# Side-chain swaps in an antibody against a BlaI/MecI/CopY regulator

The target is a BlaI/MecI/CopY family transcriptional regulator from Planctomycetia: MPENLPTDRELQILAVLWECGESTVREVYEQLRGQGEALAQNTVQAFLRLMTEKQLVKYRQRGRAFVYRAAKPQKRTRSELVSSLVQRAFDGAVDALVQSAFDAKTPSEEELQRLEELLRQHRPAKRKTGTRKQDGR

The starting antibody Fv is: VH: QITLKESGPTLVKPTQTLTLTCTFSGFSLSSTGLGVSWIRQPPGKALEWLASIDIDDFKDYNPSLKSRLTVTKDTSKNQVVLTMTNMDPVDTATYYCARSWNAYLDYWGQGTLVTVSS VL: DIQMTQSPSSLSTSVGDRVTITCRASQDVDDDVAWYQQKPGKAPKLLIYDAEYLQSGVASRFSGSGSGTDFTFTISSLQPEDVATYFCQQAYGTPRTFGQGTKLEIK

In silico complex, binder last:
Amino acid sequence: MPENLPTDRELQILAVLWECGESTVREVYEQLRGQGEALAQNTVQAFLRLMTEKQLVKYRQRGRAFVYRAAKPQKRTRSELVSSLVQRAFDGAVDALVQSAFDAKTPSEEELQRLEELLRQHRPAKRKTGTRKQDGR
Amino acid sequence: QITLKESGPTLVKPTQTLTLTCTFSGFSLSSTGLGVSWIRQPPGKALEWLASIDIDDFKDYNPSLKSRLTVTKDTSKNQVVLTMTNMDPVDTATYYCARSWNAYLDYWGQGTLVTVSS
Amino acid sequence: DIQMTQSPSSLSTSVGDRVTITCRASQDVDDDVAWYQQKPGKAPKLLIYDAEYLQSGVASRFSGSGSGTDFTFTISSLQPEDVATYFCQQAYGTPRTFGQGTKLEIK
């Protein structure tokens, strides 16, 4: 498991930072509490310190407090998580990943329509060979 | 939809106090890491950052102008107010408010030109 | 104050060309640099933050790099709609400061 990948708890904290931008420990704690999470503020502080060591967040001083922000954009982090999952659990087979997702949760009609549009956008209209790199992931 | 809009006088006489209001929507300054900054741009010149105010009422001012500037907020109205005293013709500029995210300015108002002349 | 010095001050080039603009900070600002695009009569638009990351909705032909004192902004293939003035900005210290700008034109 790559050390840079966030855990579920770390993702919850990153979601606050992606939405709100740089935040103090107390601000992250209050946002999580408002979302129904039961983490203590000391626990949030410990996560942010650990996430700094994992290079998931950065910090700087603002007045007498430190503010933290996500080190990478949400889009980059999502791509890394999906890439790792496809490679490790599905031997690089995107269709196997999608099948498993449908088995776990039936998509709504709105989700199906969106997925059809995404498939259309990714279908080559006319394509020469020379697909890229071979990850097999 | 994140929007910001500046309002206030467009003509000010020298020595008067300028008061500008930034009204924003699509985000809140309550219990978030977001802020609002004020920036000005004299005609044909570089941008100059004036002040910012964020979620915990932390205020930061351009030191060269600090004695003339006050920034306040009203989170219930989604407004930030800039006051600048002792206006001079050199203060003629377009004044912008913008949302601060990670200390960068990710959404801007359209700006309002303030002319300082007799 | 941390001064941001841009180079060149103006640039005229052709559609499809690669454009490179540099920005030098008067002291180490880590990677706390943004790049903005400003079209005539309009507010600036954030393109790049933390030296290298594209803001949401910004075309992939725009990119940035650098850390410390030397920063580079690149348009990989210039398009007609890219005619604008471009500014760097440091967010490391107070006051936040901007470069003088680079006016980009198409010949």

The target site combines a stretch from Trp18 to Glu27, including the Gly21 loop, with a basic surface formed by strand residues Lys58, Arg60, Arg62 and Arg69. Lys72 and Pro73 in a loop and Arg76 in a helix extend it.

None of these antibodies has been made or assayed, so all structures and outcomes are computed. Numbering is sequential along each chain. Antibody residues are marked heavy-chain or light-chain, and unmarked residues are the target's.

## Heavy-chain W101S

Problem: What follows when serine replaces this CDR-H3 tryptophan?

Solution: W101S is predicted to bind far worse than the start. The tryptophan rests against Gly21 and hydrogen-bonds to the Trp18 backbone. The serine variant cannot be placed reliably, which suggests that the ring helps seat the antibody.

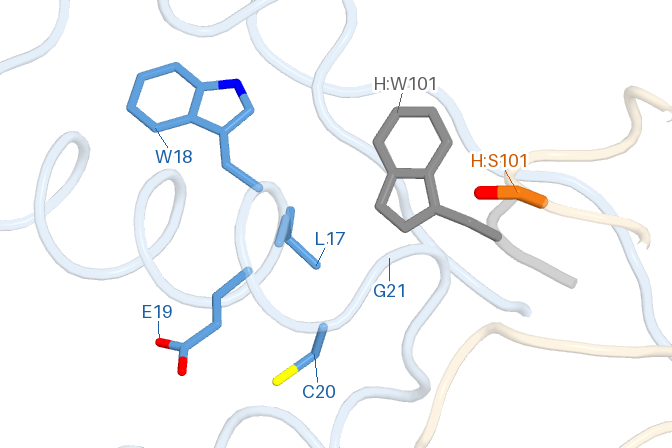
Heavy-chain W101S, old side chain gray and new orange, with target residues Leu17 to Gly21 in blue. Each close-up shows one of several predicted models, with close polar atoms joined by dashes; only those that persist from model to model count as bonds in the text.

## Heavy-chain L34W

Problem: How does a larger side chain fare here in CDR-H1?

Solution: L34W is predicted to be neutral, so the start remains the running best. Leucine touches Cys20 and shares a backbone hydrogen bond with it. Tryptophan touches Glu19 and Cys20 and bonds to the Glu19 backbone instead, apparently an even trade.

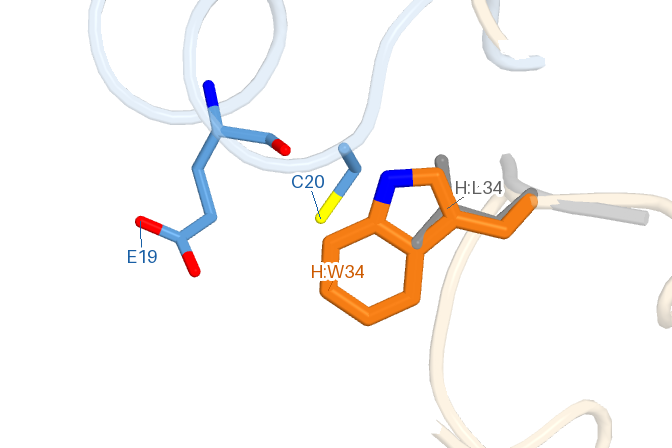
Heavy-chain L34W beside target Glu19 and Cys20.

## Heavy-chain I55K and light-chain D31N

Problem: What comes of adding lysine to CDR-H2 while neutralizing a CDR-L1 aspartate?

Solution: I55K with D31N is predicted to bind better and becomes the running best. Where isoleucine only grazes Glu27, lysine forms a salt bridge, while asparagine turns the aspartate's salt bridge with Lys58 into a hydrogen bond. The new charge pair may help, but neither swap can be credited alone.

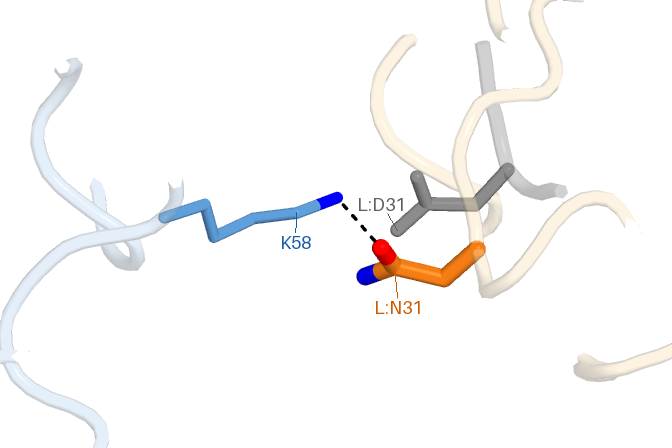
Light-chain D31N beside target Lys58.

## Heavy-chain G33W and W101Q

Problem: What if CDR-H1 gains a tryptophan while CDR-H3 loses one?

Solution: G33W with W101Q is predicted to be strongly deleterious and is dropped. The new tryptophan lies against Glu22, Glu27 and Arg62, where glycine offers little contact, but glutamine abandons the old ring's packing on Cys20 and Gly21. That loss is a plausible cause, though the added bulk could also contribute.

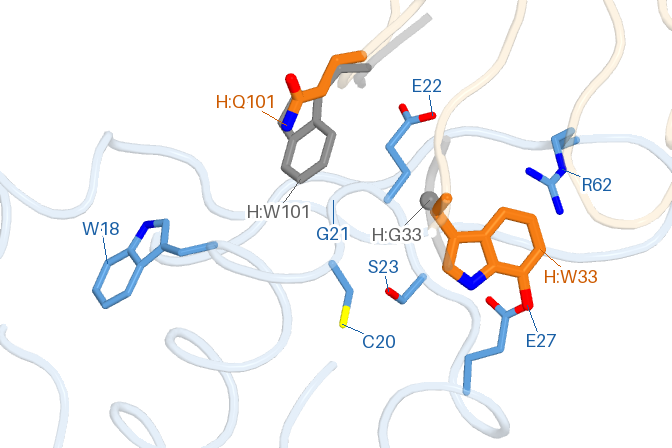
Heavy-chain G33W and W101Q with target Cys20, Gly21, Glu22, Glu27 and Arg62.

## Light-chain Y53V

Problem: How does valine compare with this CDR-L2 tyrosine?

Solution: Y53V is predicted to bind far worse and is discarded. Tyrosine spreads across Lys72, Pro73 and Arg76, whereas the valine variant has no dependable binding arrangement. A short, branched side chain probably cannot cover this patch.

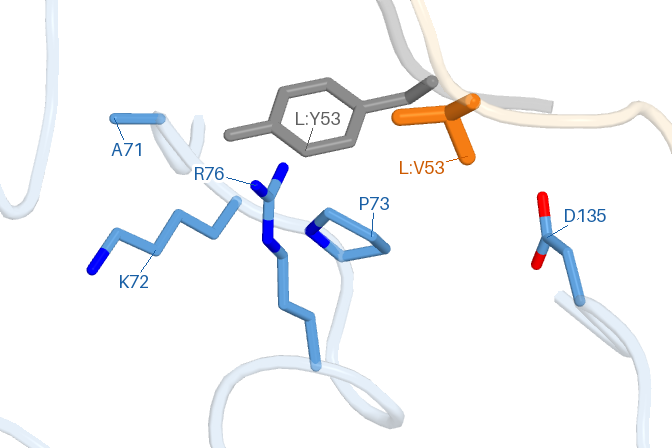
Light-chain Y53V near target Lys72, Pro73 and Arg76.

## Light-chain D50G

Problem: What is the effect of removing this acidic CDR-L2 side chain?

Solution: D50G leaves predicted binding about the same and is not kept. Aspartate forms salt bridges with Lys58 and Arg69, and glycine makes no lasting contact. Light-chain Asp32 pairs with the same residues, which may cushion the loss.

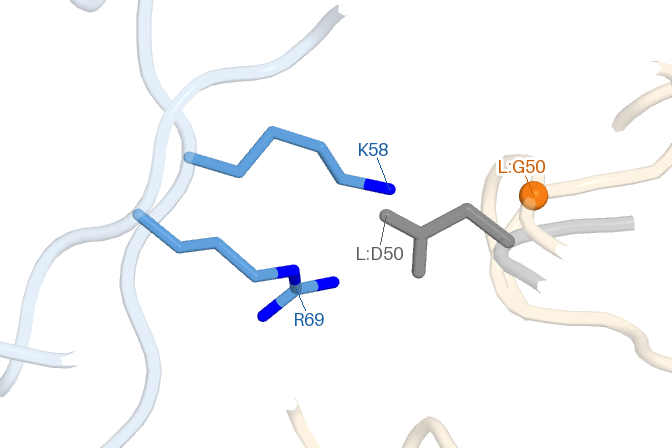
Light-chain D50G with target Lys58 and Arg69.

## Light-chain D30Y and N31F

Problem: How do neighboring aromatic rings fare in CDR-L1?

Solution: Together, D30Y and N31F are predicted to be strongly deleterious, and the running best stands. Aspartate meets Lys58 through a salt bridge and asparagine through a hydrogen bond. The variant yields no trustworthy pose, perhaps because this lysine prefers small polar partners, though the swaps cannot be judged separately.

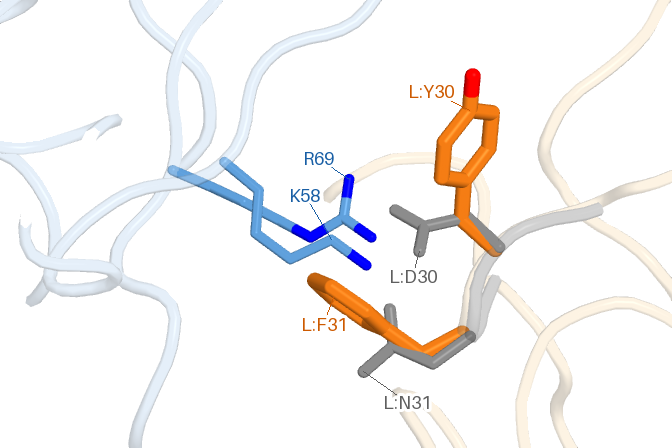
Light-chain D30Y and N31F, laid onto the earlier design's pose, near target Lys58 and Arg69.

## Heavy-chain F58I

Problem: What happens when isoleucine replaces this CDR-H2 ring?

Solution: F58I is predicted to be beneficial and joins the running best. Both side chains sit against Arg62 and Gly63, so the contacts do not explain the gain. It comes even though heavy-chain Lys55 now lies near the like-charged Arg62.

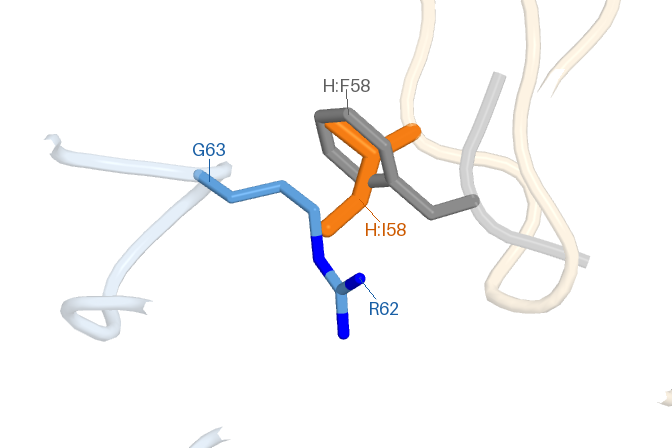
Heavy-chain F58I beside target Arg62 and Gly63.

## Light-chain D50Y

Problem: How does tyrosine do in place of this CDR-L2 aspartate?

Solution: D50Y is predicted to bind far worse and is set aside. Tyrosine trades the salt bridges to Lys58 and Arg69 for packing against Arg69, Lys72 and Pro73, plus hydrogen bonds to Arg69 and the Ala70 backbone. Elsewhere, heavy-chain Thr32 loses its bond to Cys20, and heavy-chain Asp56 its bridge to Arg62. Since glycine is tolerated here, bulk that shifts the antibody is a likelier cause than lost charge.

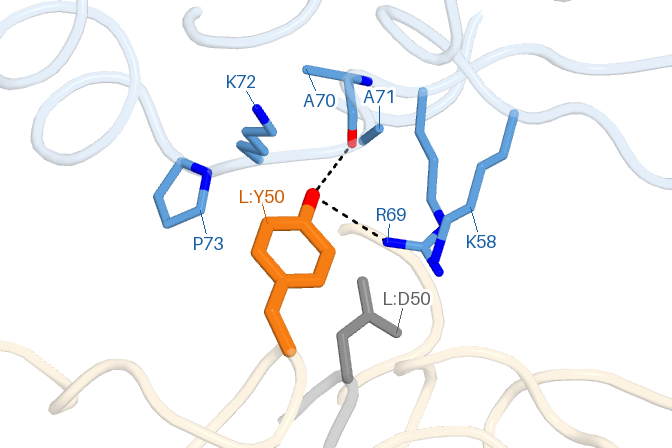
Light-chain D50Y among target Lys58, Arg69, Ala70, Lys72 and Pro73.

## Light-chain R96E

Problem: What does reversing this CDR-L3 charge do?

Solution: R96E is predicted to be neutral and is not carried forward. Arginine sits near the like-charged Arg60, but glutamate finds no stable partner. Any relief may be offset by light-chain Asp30 losing its salt bridge to Lys58.

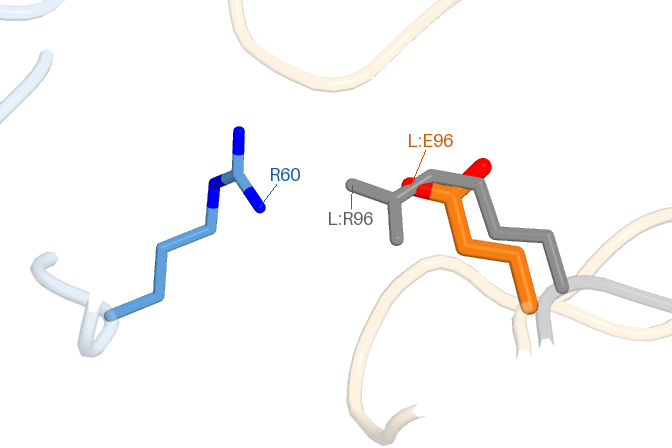
Light-chain R96E near target Arg60.

## Heavy-chain D56W

Problem: What results from exchanging this CDR-H2 aspartate for tryptophan?

Solution: Predicted binding is far worse with D56W, which is dropped. Aspartate pairs with Arg62 despite lying near the acidic Glu27. Tryptophan touches and hydrogen-bonds to Glu27, but the Arg62 bridge disappears, as does the one from heavy-chain Lys55 to Glu27. Those charge pairs seem worth more than the new contacts.

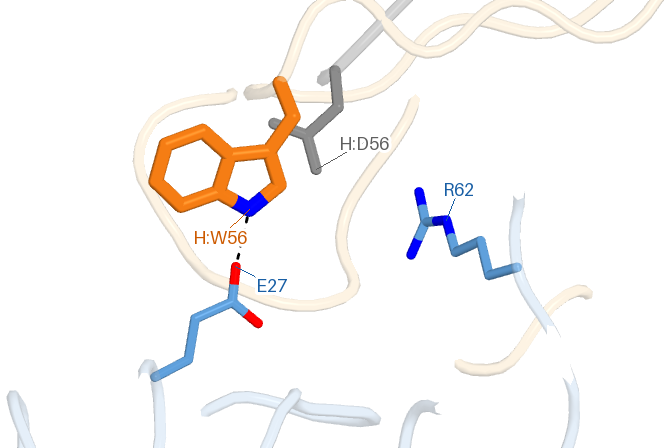
Heavy-chain D56W with target Glu27 and Arg62.

## Light-chain Y49M

Problem: How does methionine compare with this framework tyrosine?

Solution: Y49M is predicted to be deleterious and is not kept. Tyrosine only brushes Pro73, and methionine has no consistent contact. Heavy-chain bonds to Cys20 and Arg62 also vanish, so the ring may support the interface indirectly.

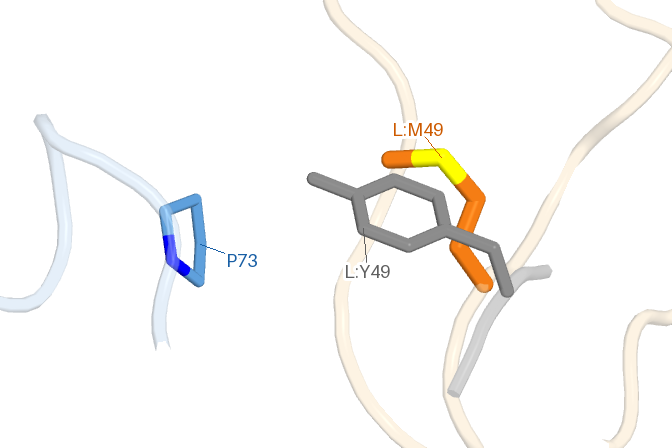
Light-chain Y49M near target Pro73.

## Heavy-chain A103I

Problem: What follows from enlarging this CDR-H3 alanine?

Solution: A103I is predicted to bind better and enters the running best. Alanine scarcely reaches Glu22, Arg60 and Arg69, whereas isoleucine nestles against both arginines. Their long side chains offer nonpolar surface, and covering it may outweigh light-chain Asp50's lost bridge to Lys58.

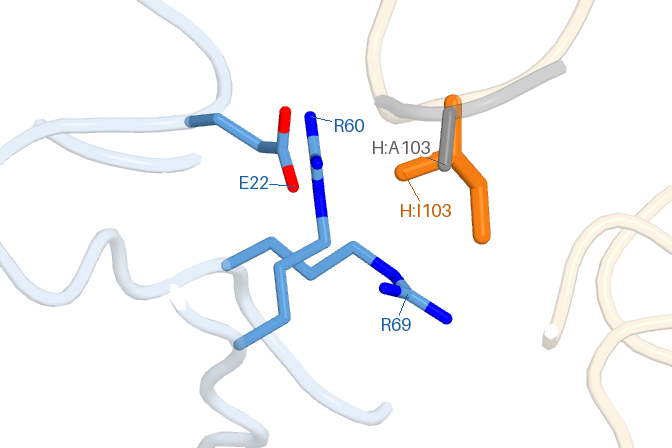
Heavy-chain A103I among target Glu22, Arg60 and Arg69.

## Heavy-chain Y104P and light-chain D32E

Problem: What do a CDR-H3 proline and a longer CDR-L1 acid do together?

Solution: Y104P with D32E is predicted to be neutral, leaving the running best unchanged. Proline gives up only the tyrosine's glancing contact with Arg69, and glutamate preserves the aspartate's salt bridges to Lys58 and Arg69, so little appears to change.

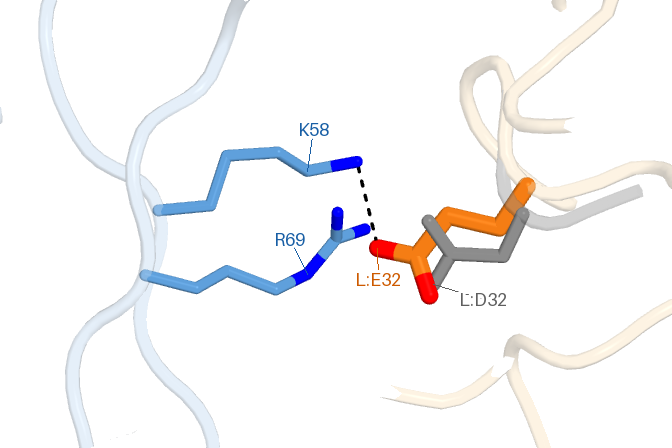
Light-chain D32E with target Lys58 and Arg69.

## Heavy-chain W101F

Problem: How does phenylalanine fare in place of the CDR-H3 tryptophan?

Solution: W101F is predicted to bind about equally well, and tryptophan stays. Either ring lies against Cys20 and Gly21. Set beside the serine variant, this suggests that a flat aromatic face matters more than tryptophan's ability to donate a hydrogen bond.

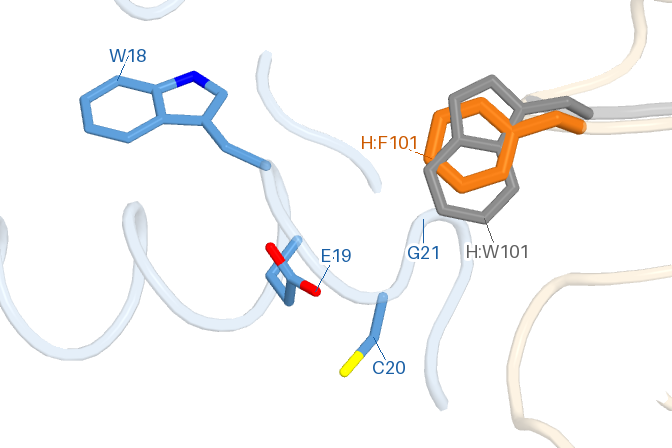
Heavy-chain W101F beside target Trp18 to Gly21.

## Light-chain D32N and Y53F

Problem: What if CDR-L1 sheds a charge and CDR-L2 a hydroxyl?

Solution: The predicted effect of D32N with Y53F is neutral, and neither is kept. Asparagine replaces the salt bridges to Lys58 and Arg69 with hydrogen bonds, while phenylalanine covers Lys72, Pro73 and Arg76 as tyrosine does. A polar group and a ring, respectively, appear sufficient.

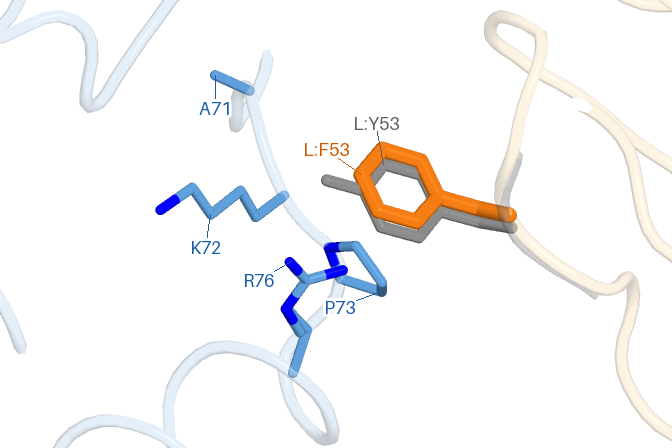
Light-chain Y53F near target Lys72, Pro73 and Arg76.

## Light-chain E52D

Problem: What does shortening this CDR-L2 acid do?

Solution: E52D is predicted to bind worse and is discarded. Both acids pair with Arg76, but light-chain Asp50 loses its bridge to Arg69 and light-chain Tyr53 its contact with Lys72. The shorter reach may pull the loop out of position.

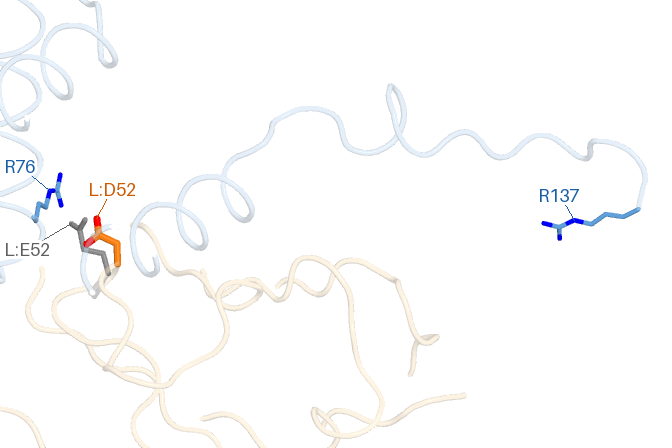
Light-chain E52D with target Arg76 and Arg137.

## The overall best and what the target wants

The overall best carries heavy-chain I55K, F58I and A103I with light-chain D31N, and is predicted to bind far better than the start.

Its sequence is: VH: QITLKESGPTLVKPTQTLTLTCTFSGFSLSSTGLGVSWIRQPPGKALEWLASIDKDDIKDYNPSLKSRLTVTKDTSKNQVVLTMTNMDPVDTATYYCARSWNIYLDYWGQGTLVTVSS VL: DIQMTQSPSSLSTSVGDRVTITCRASQDVDNDVAWYQQKPGKAPKLLIYDAEYLQSGVASRFSGSGSGTDFTFTISSLQPEDVATYFCQQAYGTPRTFGQGTKLEIK

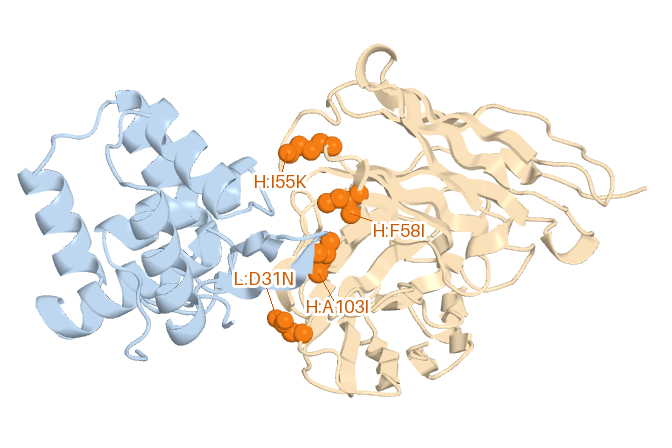
The whole final complex, with the target pale blue, the antibody pale orange and side chains that differ from the start as orange spheres.

The predictions favor aromatic rings at heavy-chain 101, against Cys20 and Gly21, and at light-chain 53, across Lys72, Pro73 and Arg76. They favor isoleucine at heavy-chain 58 and 103, against the target's arginines. Among polar residues, they support heavy-chain Lys55 facing Glu27, heavy-chain Asp56 facing Arg62, light-chain Glu52 reaching Arg76, and acids or amides at light-chain 30 to 32 around Lys58.

They disfavor replacing either aromatic anchor with a small side chain, exchanging light-chain Tyr49 for methionine, and shortening light-chain Glu52. They also argue against bulky rings at heavy-chain 56, at light-chain 50, or at light-chain 30 and 31 together.